Substitutions in a minibinder against a DUF6922 domain-containing protein

The target is a DUF6922 domain-containing protein with the sequence: MRDEASDAEIPISTCWLFPEYNFDLMTAEEFFPVIVERILNRGSWAEIRWLLNRYERERIAAWVQRHGYRRLDKRALHYWCWMLGIQAVHKPPWEIESQAIQ

The starting design is a 77-residue minibinder with the sequence: SPEEAALAGLSPEEKREYYRIAREFKALQDRMTDAQLMDPRAKRIRIRLGQLILGNFTPEDLREARRLLREFQRLAQ

Backbone model:
Amino acid sequence: MRDEASDAEIPISTCWLFPEYNFDLMTAEEFFPVIVERILNRGSWAEIRWLLNRYERERIAAWVQRHGYRRLDKRALHYWCWMLGIQAVHKPPWEIESQAIQ
Amino acid sequence: SPEEAALAGLSPEEKREYYRIAREFKALQDRMTDAQLMDPRAKRIRIRLGQLILGNFTPEDLREARRLLREFQRLAQ
Repeated sequence: MRDEASDAEIPISTCWLFPEYNFDLMTAEEFFPVIVERILNRGSWAEIRWLLNRYERERIAAWVQRHGYRRLDKRALHYWCWMLGIQAVHKPPWEIESQAIQ
Repeated sequence: SPEEAALAGLSPEEKREYYRIAREFKALQDRMTDAQLMDPRAKRIRIRLGQLILGNFTPEDLREARRLLREFQRLAQ
């Protein structure tokens, strides 16, 4: 059974974000990329606050710069680039000629 | 918890309003189109709310969030 405290490994309220995993076996350290992706896309204010306190801001920003173009919804990508001070994100080579995402 | 710490300056009544406002913003955002959400006014509101959430949430922040919700509701109609 997972820890029941509100500062536990991963907030219980997020379990619906991870249907393909056994939530009881997930760890914040090993599952960083999936956790960041799902909470930045669809997290509540409380879950976002947890995320930004659990991981270094720079680590989250690096993930967004590298993976956000493909992994985040357009509205989430724009929002988090603004919030984290990200000027440009990595795009796959086949997307370089396309319109840039702001 | 980070949530408890962030809301420590709010009364029980103010915390209830905080959660109501949070639910209403999420419901509006979930129903709005990409075009509505990319409107400069909507983007400004979403960014400002994000800024308020990153720090300790004060009664002044709650008043601002309430005003922002009313403006956002008008954009979502």

Every structure described here, and every gain, loss or lack of change in binding, is computed rather than measured.

Trial 1 introduces R46Q into helix 4 of the binder, and predicted binding is much stronger. R46 donates a hydrogen bond to the backbone of target R75, whereas Q46 rests against target Y79. Elsewhere, target R75 gains a backbone hydrogen bond with binder M32 and a salt bridge with binder D34, and binder M38 meets target W82. Binder K43 leaves target H78, and binder Q51 and L54 leave target M83. The shorter, neutral glutamine may help by removing a positive charge near target R75 and letting helix 3 settle against it. R46Q is carried forward.

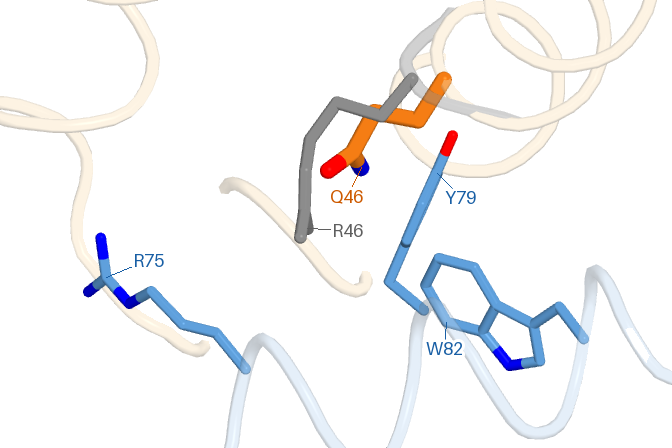
R46Q with target R75, Y79 and W82; in the close-ups, the old side chain is gray, the new one orange and the target's residues blue. These views use one predicted model apiece and draw its polar contacts as dashes; the text follows the consensus of the predictions, so the two can differ.

In trial 2, A22S in helix 2 makes predicted affinity fall sharply. A22 lies against target W45, and the serine variant cannot be placed reliably on the target. A hydroxyl is costly to bury without a hydrogen-bond partner, so it probably suits this aromatic surface less well than a methyl group does.

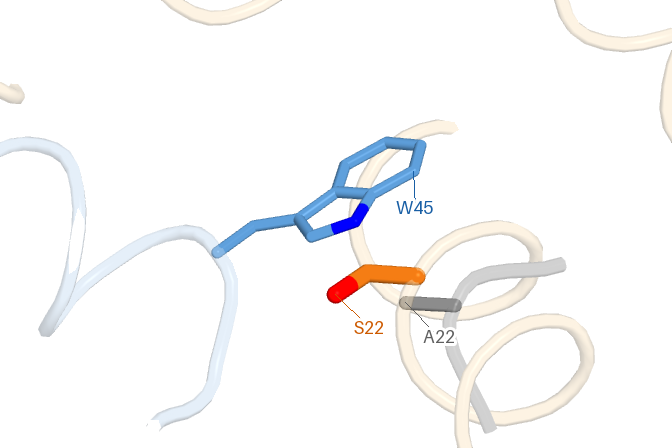
A22S beside target W45.

Trial 3 tests Q29R, also in helix 2, and predicted binding is greatly reduced. Q29 forms a backbone hydrogen bond with target R75, but the variant has no dependable binding geometry. Repulsion between the two arginines is conceivable in this design, although there are no modelled contacts to confirm it.

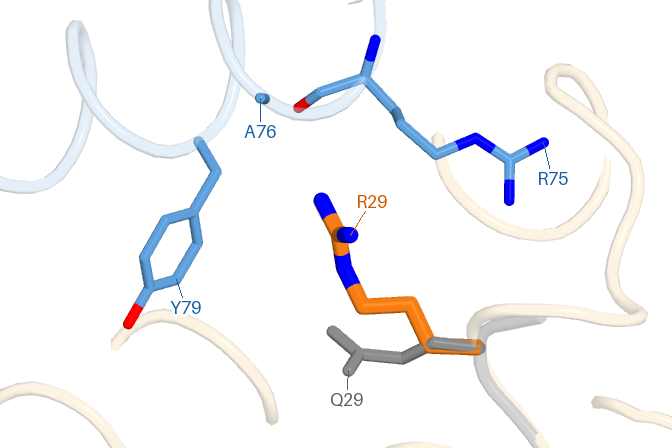
Q29R laid onto the earlier design's pose, with target R75, A76 and Y79.

Trial 4, A22W, is predicted to weaken binding severely. The alanine's contact with target W45 gives way to an uncertain arrangement of the two chains, plausibly because a second indole ring has no room there. Together with A22S, this suggests that binder position 22 needs a side chain that is both small and nonpolar.

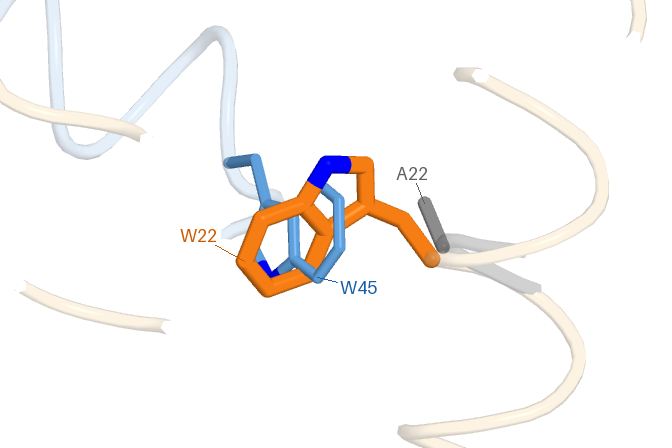
A22W laid onto the earlier design's pose, with target W45.

With K43Y in helix 4, trial 5 gives weaker predicted binding. In the best design so far, K43 lies against target W82. The tyrosine instead contacts target H78 and hydrogen bonds to its backbone, and binder L54 regains target M83. However, binder Q29, M32 and D34 all lose their polar interactions with target R75, which appears to outweigh these gains.

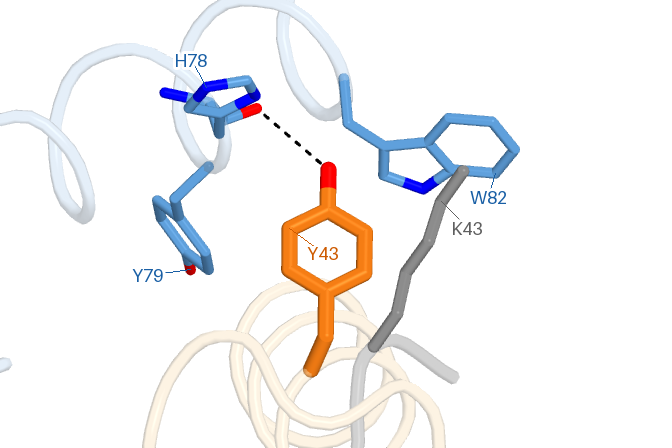
K43Y with target H78, Y79 and W82.

Trial 6 makes I53G in helix 4, and predicted affinity falls steeply. I53 covers part of target W45 and shares a backbone hydrogen bond with target R49; with glycine, no well-defined complex emerges. Glycine removes the hydrophobic side chain and also tends to destabilize helices, and either effect could contribute.

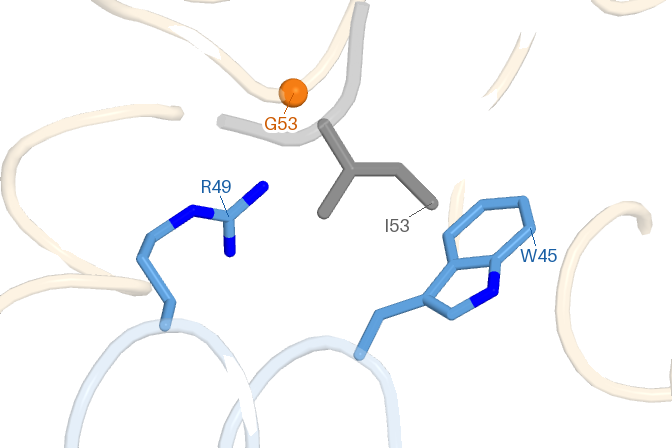
I53G laid onto the earlier design's pose, with target W45 and R49.

In trial 7, the neighboring substitution L54W leaves predicted binding much weaker. L54 makes an aliphatic contact with target L52, while the placement of the tryptophan variant is uncertain. The large, rigid ring probably exceeds the space that leucine occupies.

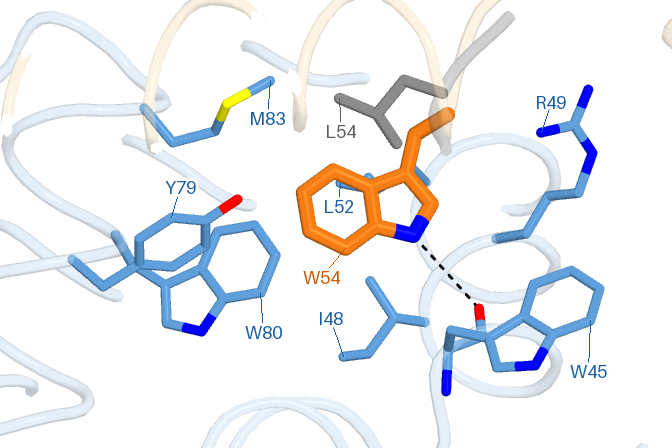
L54W among target W45, I48, R49, L52, Y79, W80 and M83.

Trial 8 returns to binder position 46 with Q46Y, and predicted binding is reduced. Tyrosine touches target Y79 as glutamine does, but binder M38 loses its contact with target W82. Both arginine and tyrosine fare worse than glutamine here, which suggests that larger side chains hinder the approach of helix 3. Q46 is retained.

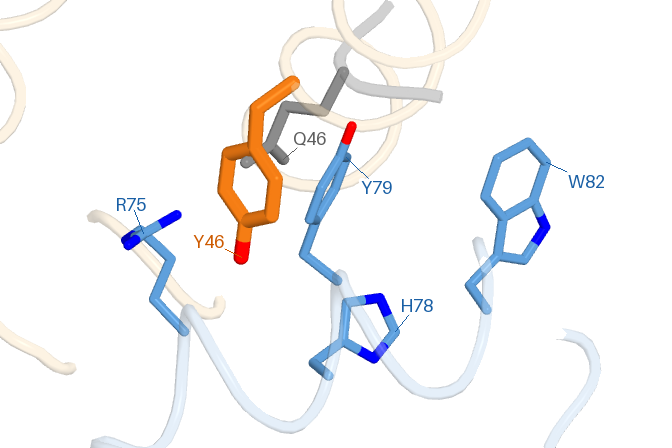
Q46Y with target R75, H78, Y79 and W82.

Trial 9 places L37Q in helix 3 and produces a large fall in predicted affinity. Both side chains lie against target R75, yet with glutamine the bonds from binder Q29, M32 and D34 to that arginine disappear. Renewed contacts of binder K43 with target H78 and binder L54 with target M83 do not compensate. Leucine may provide a nonpolar support that holds the arginine in position for its polar partners.

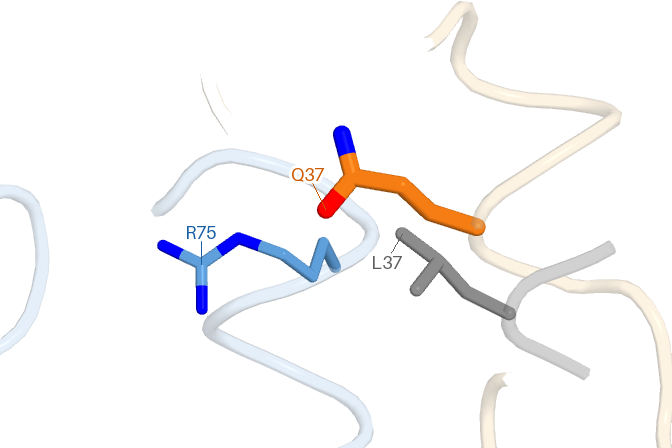
L37Q beside target R75.

In trial 10, G50D in helix 4 is predicted to weaken binding greatly. G50 only grazes target Y79 and M83, and the aspartate variant finds no convincing bound position. The absence of a side chain probably lets the helix approach closely, whereas aspartate would push bulk and charge against a largely nonpolar surface.

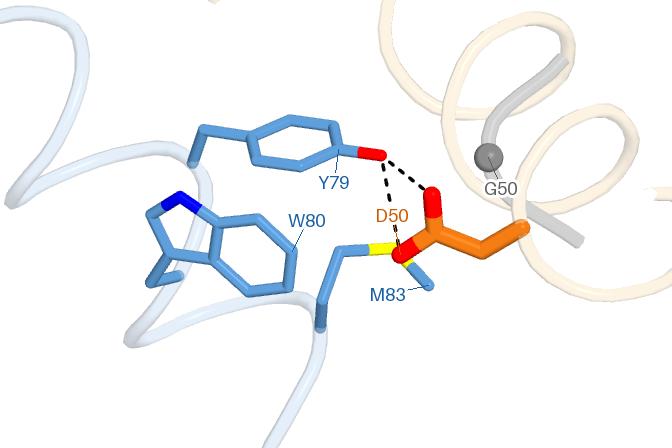
G50D with target Y79, W80 and M83.

Trial 11 changes the binder's N-terminal residue with S1Y, and predicted affinity falls. Neither serine nor tyrosine makes a persistent contact with the target, so the contacts do not explain this result. The best design so far still carries R46Q alone.

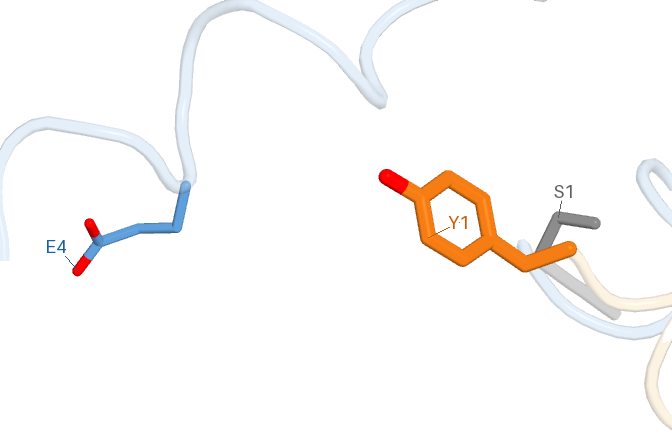
S1Y with target E4.

Trial 12 introduces M38F in helix 3, and predicted binding is improved. M38 contacts target H78 and W82; phenylalanine keeps both and also reaches target K74. Binder D34 gains a salt bridge with that lysine, and binder P2 gains a contact with target W50. The flat ring may fit the histidine and tryptophan better than flexible methionine does, steadying helix 3. M38F is carried forward with R46Q.

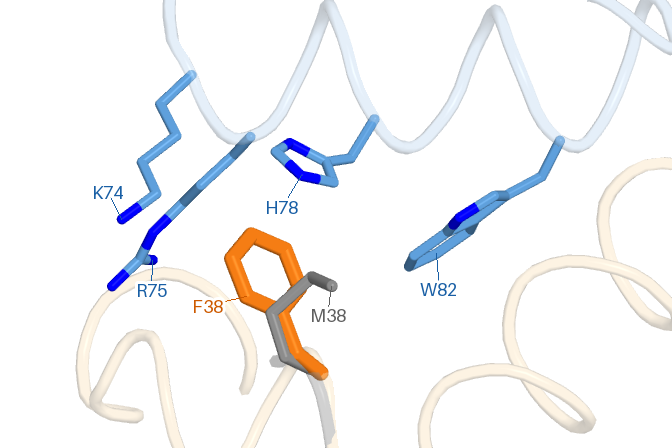
M38F with target K74, R75, H78 and W82.

In trial 13, I47V in helix 4 leaves predicted binding essentially unchanged. Valine maintains the isoleucine's contacts with target W82 and M83, so the extra carbon seems to add little. The best design so far keeps I47.

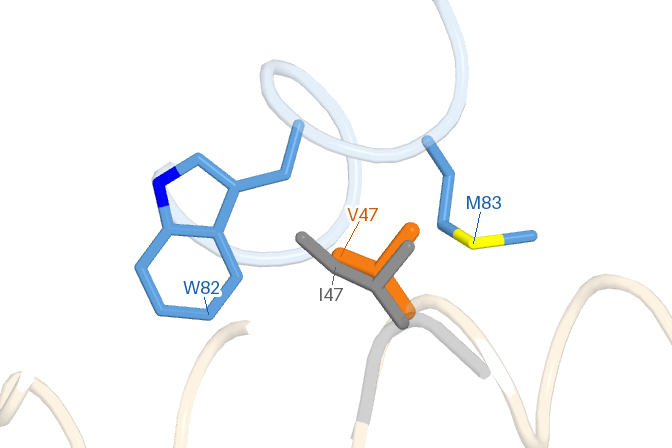
I47V with target W82 and M83.

Trial 14 reverses a charge in helix 5 with R70E, and predicted affinity stays about level. Neither residue engages the target consistently, which fits a position outside the interface. The substitution is not adopted.

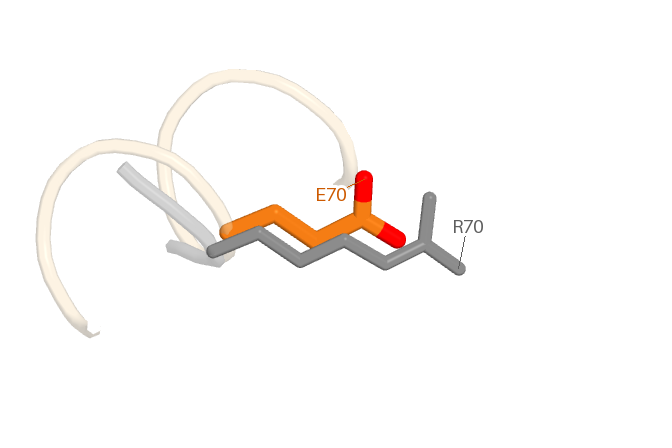
R70E, with no target residue close enough to be drawn.

Trial 15 repeats Q29R, now in the design containing F38, and predicted binding is about the same. Arginine preserves the backbone hydrogen bond that glutamine makes with target R75. This variant differs from that of trial 3 only by M38F, so the earlier large loss depends on context; a better-anchored helix 3 may make the arginine tolerable. Q29 is retained.

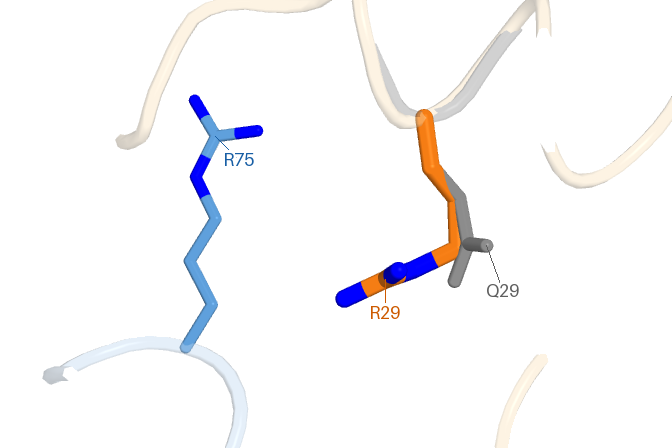
Q29R beside target R75.

With A6V in helix 1, trial 16 shows no appreciable change in predicted affinity. Alanine sits against target R49, which valine only brushes. Binder P2 loses target R49 and W50, and binder E3 loses its packing against target A46. In exchange, binder K26 hydrogen bonds to the backbone of target G43, binder Q46 forms a backbone hydrogen bond with target Y79, and binder L54 reaches target W45. These changes may offset one another, and A6 stays.

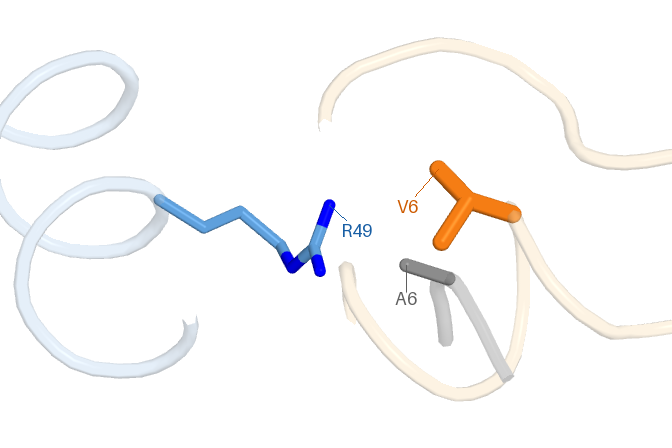
A6V beside target R49.

Trial 17 makes Y18S in helix 2, and predicted binding is effectively unchanged. Y18 lies against target W45 and hydrogen bonds to target R49, whereas serine has no lasting contact. Binder P2 also loses target R49, and binder E3 loses both target A46 and its salt bridge with target R49. Binder K26, Q46 and L54 gain the same contacts as in trial 16, suggesting that the interface can adjust when this region loosens. Y18 is kept.

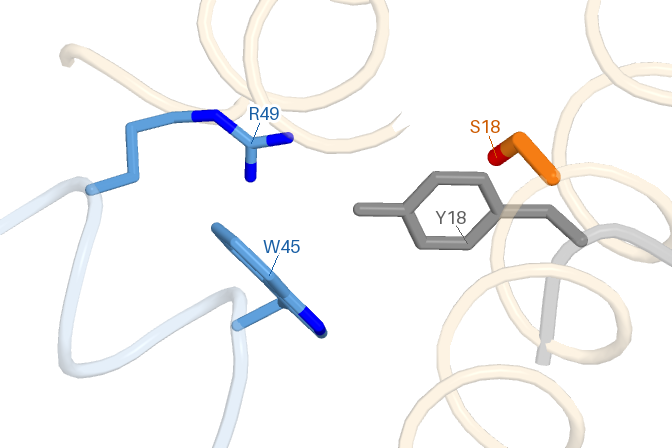
Y18S with target W45 and R49.

The best design overall is R46Q/M38F, with much stronger predicted binding than the starting design and a confidently modelled interface. Its sequence is: SPEEAALAGLSPEEKREYYRIAREFKALQDRMTDAQLFDPRAKRIQIRLGQLILGNFTPEDLREARRLLREFQRLAQ

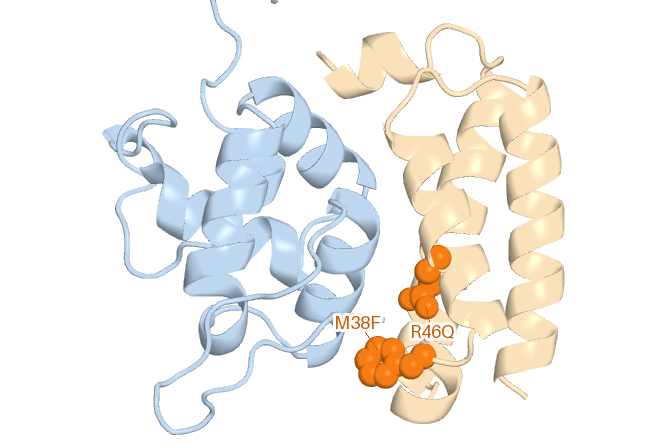
The final complex, with the target in pale blue, the binder in pale orange and the R46Q/M38F side chains as orange spheres.

The predictions favor a binder that engages two regions of this target. Around target W45 and L52, they favor closely fitted nonpolar side chains: a small alanine at binder position 22, isoleucine at 53 and leucine at 54. Along the target helix from K74 to M83, they favor glutamine at binder position 46 against target Y79, an aromatic ring at 38 against target H78 and W82, a branched aliphatic residue at 47, and glycine rather than aspartate at 50. Target R75 appears central, supported by binder L37, paired with the acidic binder D34 and held by backbone hydrogen bonds with binder Q29 and M32. Lysine is preferred to tyrosine at binder position 43, apparently because it preserves this network.

The changes to avoid, according to the predictions, are added bulk at binder positions 22, 46 and 54, polar or charged replacements at 22, 37 and 50, and removal of the side chain at 53. Tyrosine at position 1 is also disfavored, for no evident reason. Binder positions 6, 18 and 70 tolerate the substitutions tried, while arginine at 29 is tolerated only in the design that carries F38.